# A nanobody against a Cro/C1-type HTH DNA-binding domain protein

Our target is a Cro/C1-type HTH DNA-binding domain protein.

Target sequence: MYHVDVNKLNGKIAERNTTKEALADAIGINRSTFYRRLKTSTLTIRDIHGICKELSLTANEAVEIFLAA

Starting nanobody, numbered sequentially: QVQLVESGGGLVQAGGSLRLSCAASGRTFNFDVMGWFRQAQGKEREFVATIVWLIGLTYYTNSVKGRFTISRDDATNTVYLQMNSLKPEDTAIYYCAANGGDVSIQIFKESVYHYWGQGTQVTVSS

Here is the predicted structure of the unmutated complex.
Amino acid sequence: MYHVDVNKLNGKIAERNTTKEALADAIGINRSTFYRRLKTSTLTIRDIHGICKELSLTANEAVEIFLAA
Amino acid sequence: QVQLVESGGGLVQAGGSLRLSCAASGRTFNFDVMGWFRQAQGKEREFVATIVWLIGLTYYTNSVKGRFTISRDDATNTVYLQMNSLKPEDTAIYYCAANGGDVSIQIFKESVYHYWGQGTQVTVSS
């Protein structure tokens, strides 16, 4: 099972001067749902597409963050 | 109604190539993820490769990296699997699988894919 690399995700959020709360709002999901999906590694493809657009992630960065071993 | 249809399977000598295609029949749904699984006789079905449209991500099982290439035609929602340098151990039934975006990013798991084809046989002779 792959996991979210929270440290790398937090790094990208900081680079963009934003927060997890603002990110959840921007991609249109409830904040508590977003935190739960991060914790349980249950983000959907749609969630990750929205995150990638908001944080301007490349496909390689998305793999490193969301499909970490 | 949506049905996935694989094509391009067959018999090939080791070292050879085949190109598999997978297309939706009837009116096309826009899938967010499409991929390939395979099942050799007597084994569990295993992940081969997948492509995620929205992210531009391709992902391969280790045993096919460098030999197989997954690609897509955005206009037709058709996915291809180019299989080069084929080995006898690639012999299997190859299944196309797909889903929308409201599923987990754990794209190597069968549970991510709601739509499945009936499979196409690939046989690689030594």

Every structure here is a model, and every gain, loss or tie in binding is computed rather than measured.

## CDR2 and the target's His49

With p.Leu54Ala/p.Ile55Ala in place, the binder is predicted to underperform the reference, our best design so far and for now the starting one. Both CDR2 residues lie against the target's His49, and Ile55 also reaches its Ile48. With alanines, the complex cannot be modelled reliably. Lost nonpolar surface is a plausible cause, though we cannot apportion the blame.

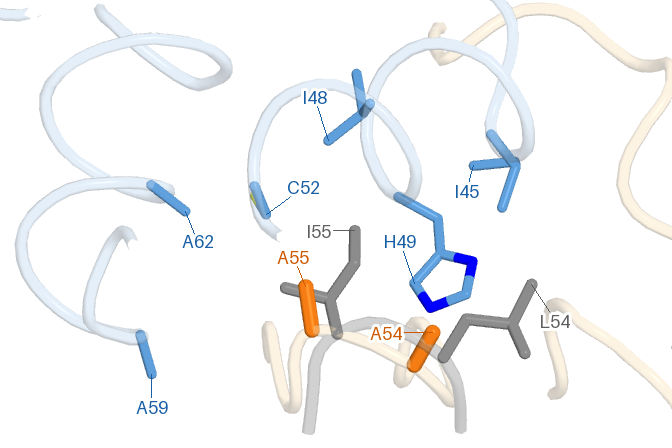
Here is p.Leu54Ala/p.Ile55Ala near the target's Ile48 and His49, with old side chains gray, new ones orange and target residues blue. Dashes in these pictures mark polar contacts in a single prediction; the text counts only contacts that most of the models share.

Let's talk about p.Ile55Phe/p.Gln106Met. It is predicted to hurt binding badly. A rigid ring replaces the isoleucine beside the target's Ile48 and His49, while CDR3 gives up the glutamine that hydrogen-bonds to the backbone of target Tyr2. No dependable pose emerges. Crowding or the missing polar group could be responsible.

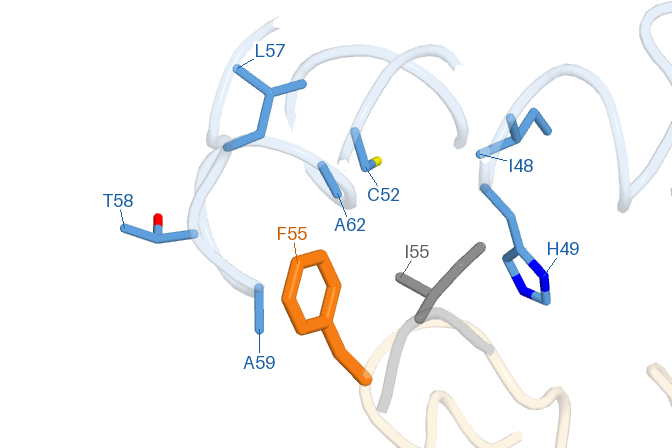
The p.Ile55Phe mutation is shown with target residues including Ile48, His49 and Cys52.

## CDR3 and the target's N-terminus

Were the binder to take on p.Phe108Asn, we would expect an improvement in binding. This CDR3 position rests on the target's Tyr2 both before and after, so the contacts do not explain the gain. An aromatic ring appears unnecessary here. We keep Asn108 in the reference.

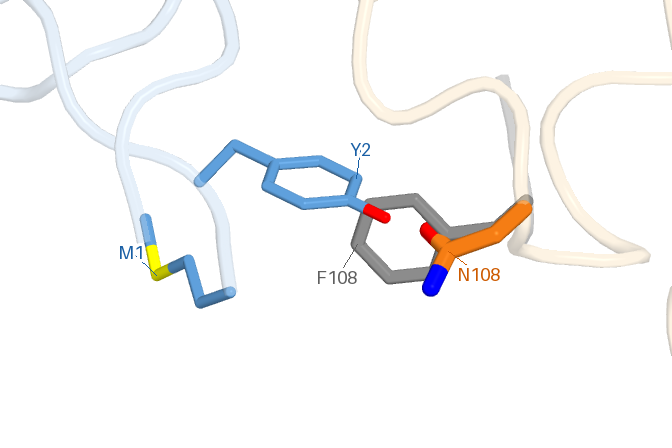
The p.Phe108Asn mutation appears beside the target's Met1 and Tyr2.

## CDR2 along the target's helices

Next, p.Leu54Val in the binder: likely on par with the reference. The shorter valine still meets the target's His49, suggesting some latitude in size. Leu54 stays.

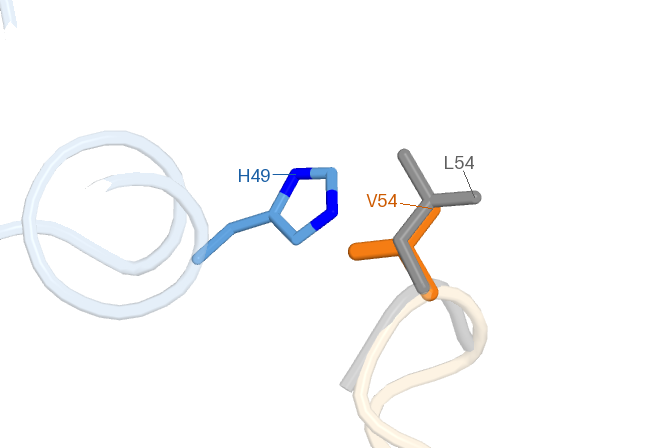
This view shows p.Leu54Val with the target's His49.

For mutant p.Val52Ile, predicted target binding is preserved. Either side chain only grazes the target's Ile45, so the extra carbon seems to have little to do. Val52 stays.

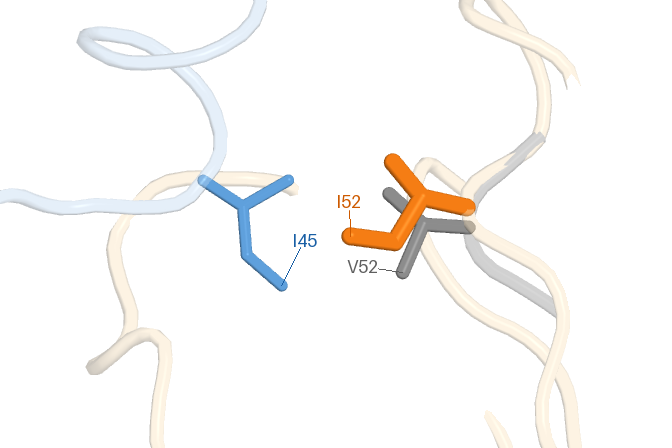
Here p.Val52Ile is drawn with the target's Ile45.

With p.Ile55Asp/p.Tyr59Val in place, the binder is predicted to outperform the reference. Asp55 leaves the target's Ile48 but stays against His49 and now hydrogen-bonds to it, a natural pairing of carboxylate and imidazole. Val59 gives up tyrosine's hydrogen bond to target Tyr2 and its contact with Val63, while still touching Tyr2 and Leu67.

The interface also rearranges. The salt bridge to target Arg46 passes from the binder's Asp102 to its Asp32, and Gly101 loses its backbone hydrogen bonds to target Ile45 and Arg46. Binder Val52 settles onto target Ile45, and binder Leu57 reaches target Ala59. We cannot credit either mutation alone from this design, and both go forward.

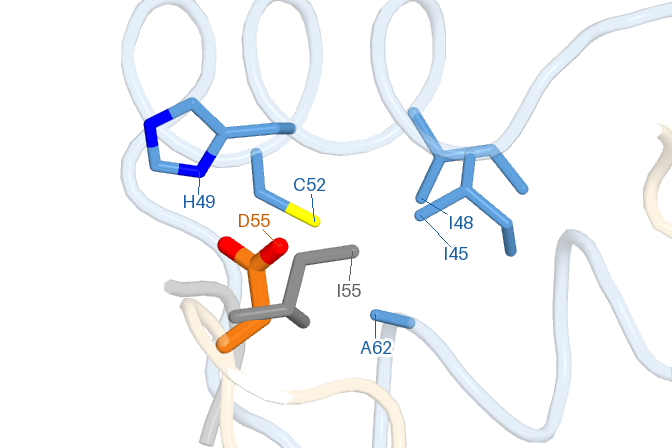
The p.Ile55Asp mutation is shown among target residues including Ile48, His49 and Cys52.

Let's talk about p.Val52Ile again, on this new reference. Now it is predicted to hurt binding. Both valine and isoleucine pack against the target's Ile45, but with valine already seated there, the extra carbon may crowd the fit. A mutation that is neutral in one background can be costly in another.

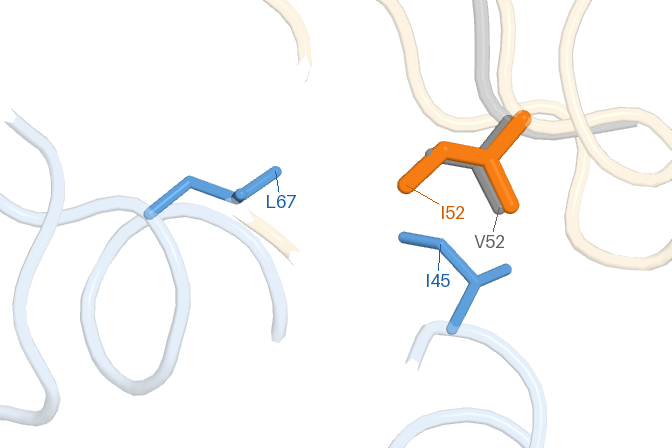
Here p.Val52Ile appears with the target's Ile45 and Leu67.

## CDR3 beside the target's Thr44

Were the binder to take on p.Asp102Asn/p.Ser104Met, the predicted result would be a large loss of binding. Asp102 lies against the target's Thr44 and Arg46, hydrogen-bonding to Thr44 and to the Arg46 backbone. Asparagine merely brushes Thr44. Met104 finds target Thr42, where serine only skimmed Leu43 through Ile45. The lost hydrogen bonds are a likely cause, but methionine may contribute.

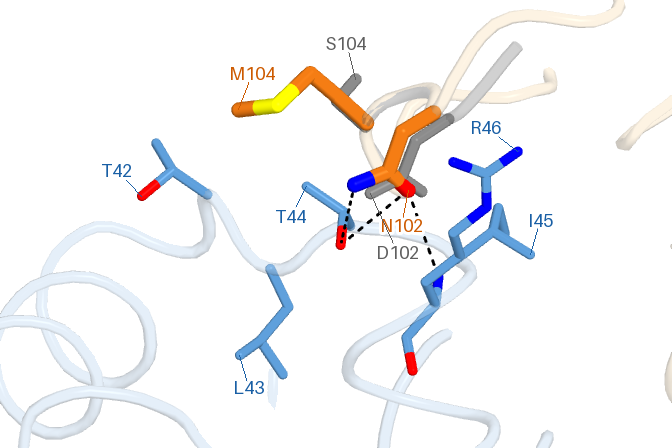
This view shows p.Asp102Asn/p.Ser104Met along target residues Thr42 through Arg46.

## CDR2 and the target's C-terminal end

Now p.Val59Tyr in the binder: likely a far poorer binder than the reference. It restores the original tyrosine where valine touches the target's Tyr2 and Leu67, and the model no longer finds a convincing pose. So Val59 matters alongside Asp55, perhaps because the rearranged interface has no room for the ring.

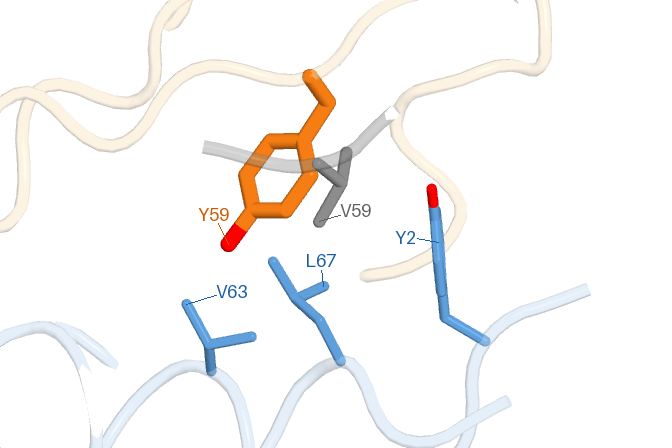
The p.Val59Tyr mutation is drawn with the target's Tyr2, Val63 and Leu67.

For mutant p.Asp55Glu/p.Leu57Phe, predicted target binding is diminished. Glu55 keeps the hydrogen bond to target His49, and Phe57 covers the same target patch as leucine: Ala59, Ala62, Val63 and Leu67. The losses lie elsewhere, as binder Val59 leaves target Leu67 and binder Ile107 leaves both Tyr2 and Leu67. One or both larger side chains may be propping the surfaces apart.

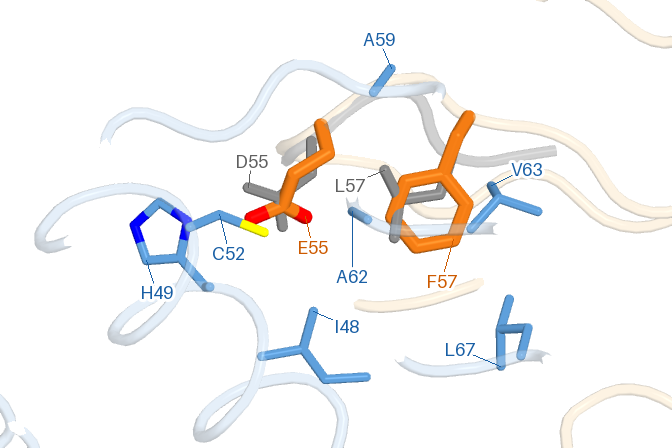
Here is p.Asp55Glu/p.Leu57Phe with target residues including His49, Ala62, Val63 and Leu67.

## Around the target's Thr44, Ile45 and Arg46

With p.Asp102Gly in place, the binder is predicted to fall far short of the reference. Glycine has no side chain to hydrogen-bond with the target's Thr44 or Arg46 backbone, and it hardly meets Thr44. Binder Val59 also slips off target Leu67. This single mutation shows that position 102 matters, probably as a polar anchor.

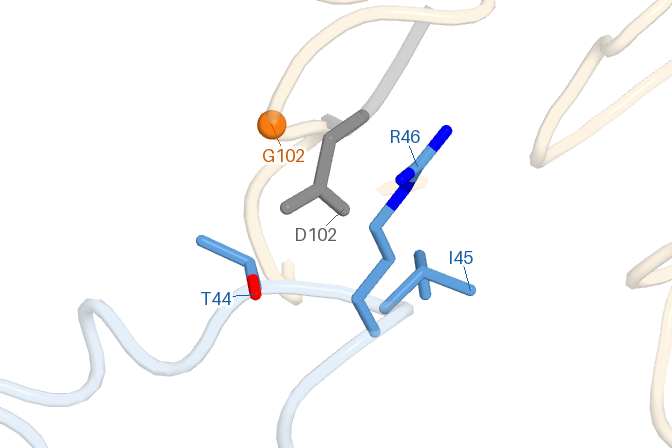
The p.Asp102Gly mutation appears with the target's Thr44, Ile45 and Arg46.

Let's talk about p.Val52Ala. It is predicted to hurt binding severely. Where valine sat on the target's Ile45, alanine holds no lasting contact. The pose shifts, and binder Ile107 loses target Tyr2. With isoleucine also disfavored in this background, we can infer a site that closely fits valine.

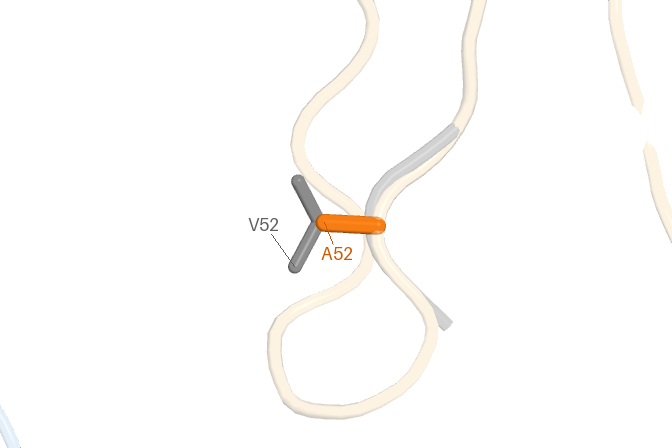
Here p.Val52Ala is shown with the old binder laid onto the new pose, and no target residue near enough to draw.

Were the binder to take on p.Leu54Thr/p.Asp102Trp, we would expect a steep loss of binding. Threonine puts a smaller, more polar group by the target's His49, and tryptophan puts a bulky ring where aspartate bonded to Thr44 and Arg46. No trustworthy pose results. The glycine design makes losing Asp102 a suspect, although Thr54 is untested alone.

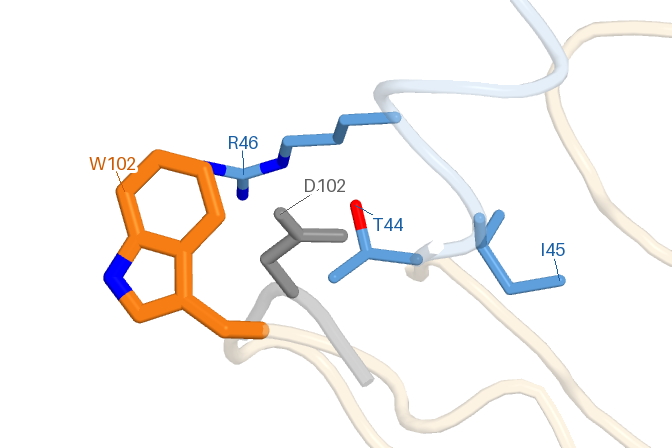
This view shows p.Asp102Trp by the target's Thr44, Ile45 and Arg46, with the variant laid onto the earlier design's pose.

Next, p.Asp102Lys/p.Ile105Ala in the binder: likely a much poorer binder than the reference. Lysine brings a positive charge near the target's Arg46. Alanine trims the CDR3 residue that packs against target Leu43 and Ile48 and makes a backbone hydrogen bond with Leu43. The binder cannot be placed with confidence, and either repulsion or lost packing might explain it.

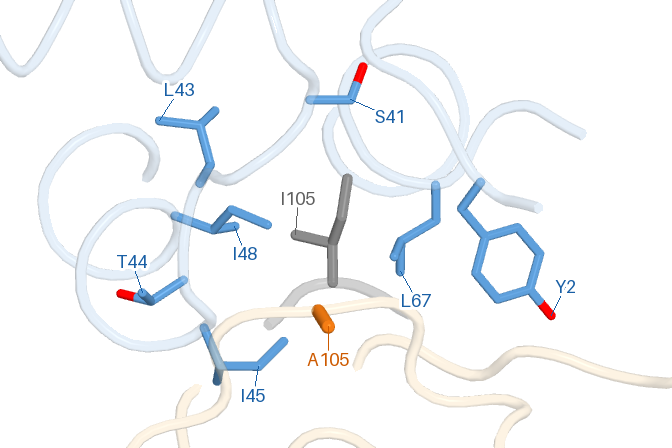
Here p.Ile105Ala appears near the target's Leu43, Ile45 and Ile48, with the variant laid onto the earlier design's pose.

For mutant p.Asp102Leu, predicted target binding is sharply diminished. Leucine is close to aspartate in shape, but it cannot accept hydrogen bonds from the target's Thr44 or Arg46, and it keeps no stable contact. Filling the space is apparently not enough.

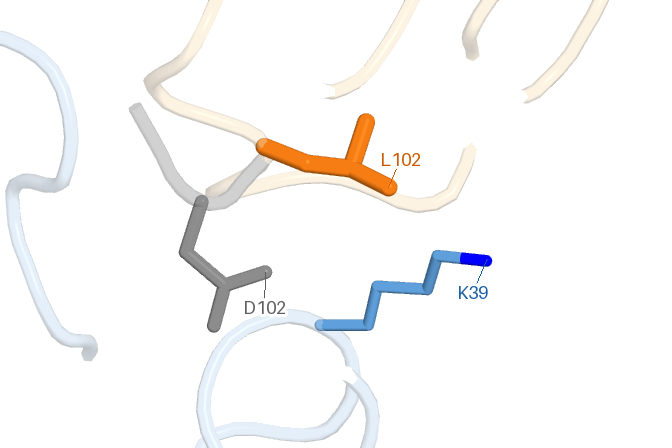
The p.Asp102Leu mutation is drawn with the target's Lys39, the old binder laid onto the new pose.

## Position 55 and the target's His49

With p.Asp55Asn in place, the binder is predicted to underperform the reference by a wide margin. Asparagine loses the hydrogen bond to target His49 and only grazes the ring. Binder Val59 also leaves target Leu67, and binder Ile107 leaves Tyr2. Since size scarcely changes, the carboxylate's charge or stronger accepting ability probably matters in this pose.

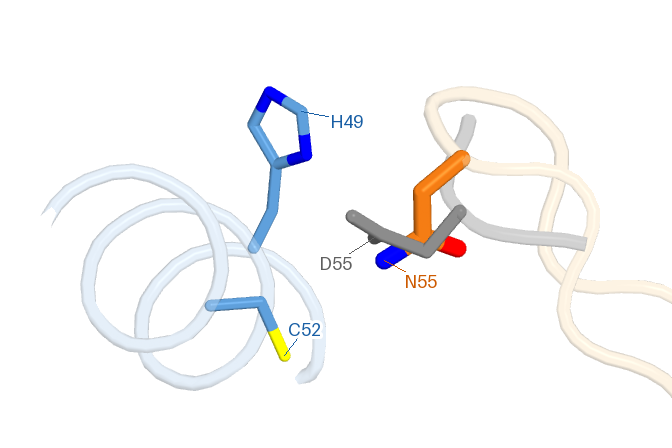
This view shows p.Asp55Asn with the target's His49 and Cys52.

## The target's hydrophobic surface

Let's talk about p.Asn30Ser/p.Ile105Leu. It is predicted to help binding. Position 30, in CDR1, has no steady hold on the target with either residue. Leu105 loses isoleucine's backbone hydrogen bond to target Leu43, but keeps Leu43 and Ile48 as packing partners and adds Thr44, Ile45 and Phe66.

Binder Gly101 regains its backbone bonds to target Ile45 and Arg46, and Asp55 reaches target Cys52. Meanwhile, binder Asp32 loses its salt bridge to Arg46, and Ile107 leaves target Tyr2. Leucine's different branching may suit this surface better, though no design separates it from Ser30. Both join the reference.

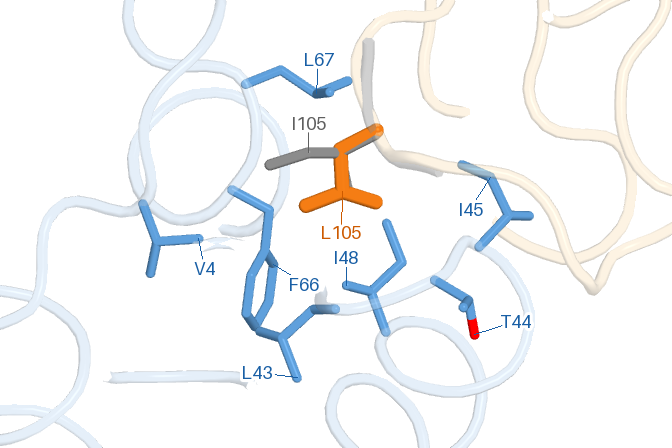
The p.Ile105Leu mutation is shown among target residues including Leu43, Ile45, Ile48 and Phe66.

Were the binder to take on p.Leu57Pro, the predicted result would be an improvement in binding. Leucine packs against the target's Ala62, Val63 and Leu67, whereas proline only skims these and Ala59. Binder Leu54 and Asp55 let go of target His49, hydrogen bond included, and binder Trp53 now lies across the target's Ile48, His49 and Cys52. Proline restricts the backbone, so it may reshape CDR2 to present that broad ring. We keep it.

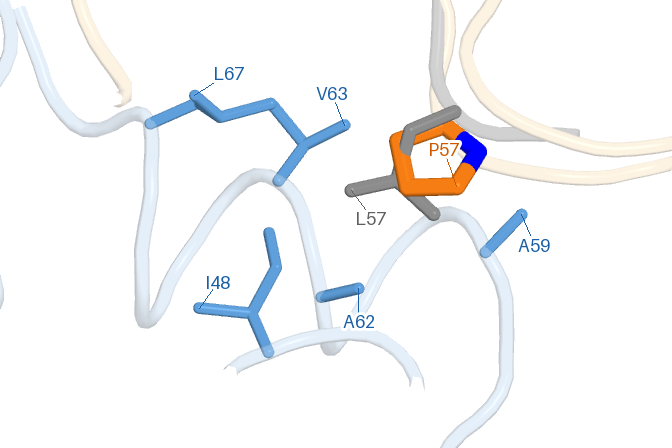
Here p.Leu57Pro appears with target residues including Ala59, Ala62, Val63 and Leu67.

## The interface as a whole

That design is the best overall, carrying p.Asn30Ser/p.Ile55Asp/p.Leu57Pro/p.Tyr59Val/p.Ile105Leu/p.Phe108Asn. It is predicted to bind far better than the starting nanobody, with a confidently modelled interface.

Final sequence: QVQLVESGGGLVQAGGSLRLSCAASGRTFSFDVMGWFRQAQGKEREFVATIVWLDGPTVYTNSVKGRFTISRDDATNTVYLQMNSLKPEDTAIYYCAANGGDVSLQINKESVYHYWGQGTQVTVSS

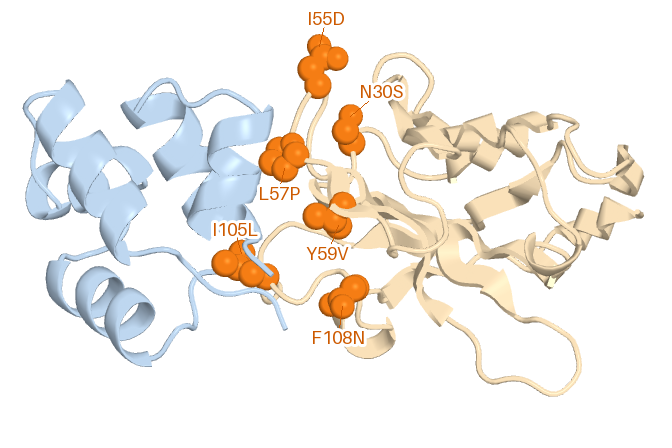
The whole final complex shows the target in pale blue, the binder in pale orange, and side chains that differ from the start as orange spheres.

So what does this target want? The predictions favor an aliphatic cluster around its Ile45, supplied by the binder's Val33, Val52, Val103, Leu105 and Ile107. Backbone hydrogen bonds from binder Gly101 and Val103 hold the same stretch of target. Binder Trp53 covers the target's Ile48, His49 and Cys52, apparently helped by proline at 57. Around target Tyr2, the models favor a compact Val59, a polar Asn108, and Gln106 bonded to the target's backbone.

They also favor keeping aspartate at binder positions 55 and 102. Neither is among the main contacts of the final model, but every replacement tried for these aspartates, alone or paired, was predicted to bind worse in an earlier background.

Finally, the predictions advise against shrinking or enlarging Val52 once it is seated, restoring Tyr59 alongside Asp55, or enlarging 55 and 57 together. Each preference belongs to the pose in which it was found, so it is worth testing again when the loops move.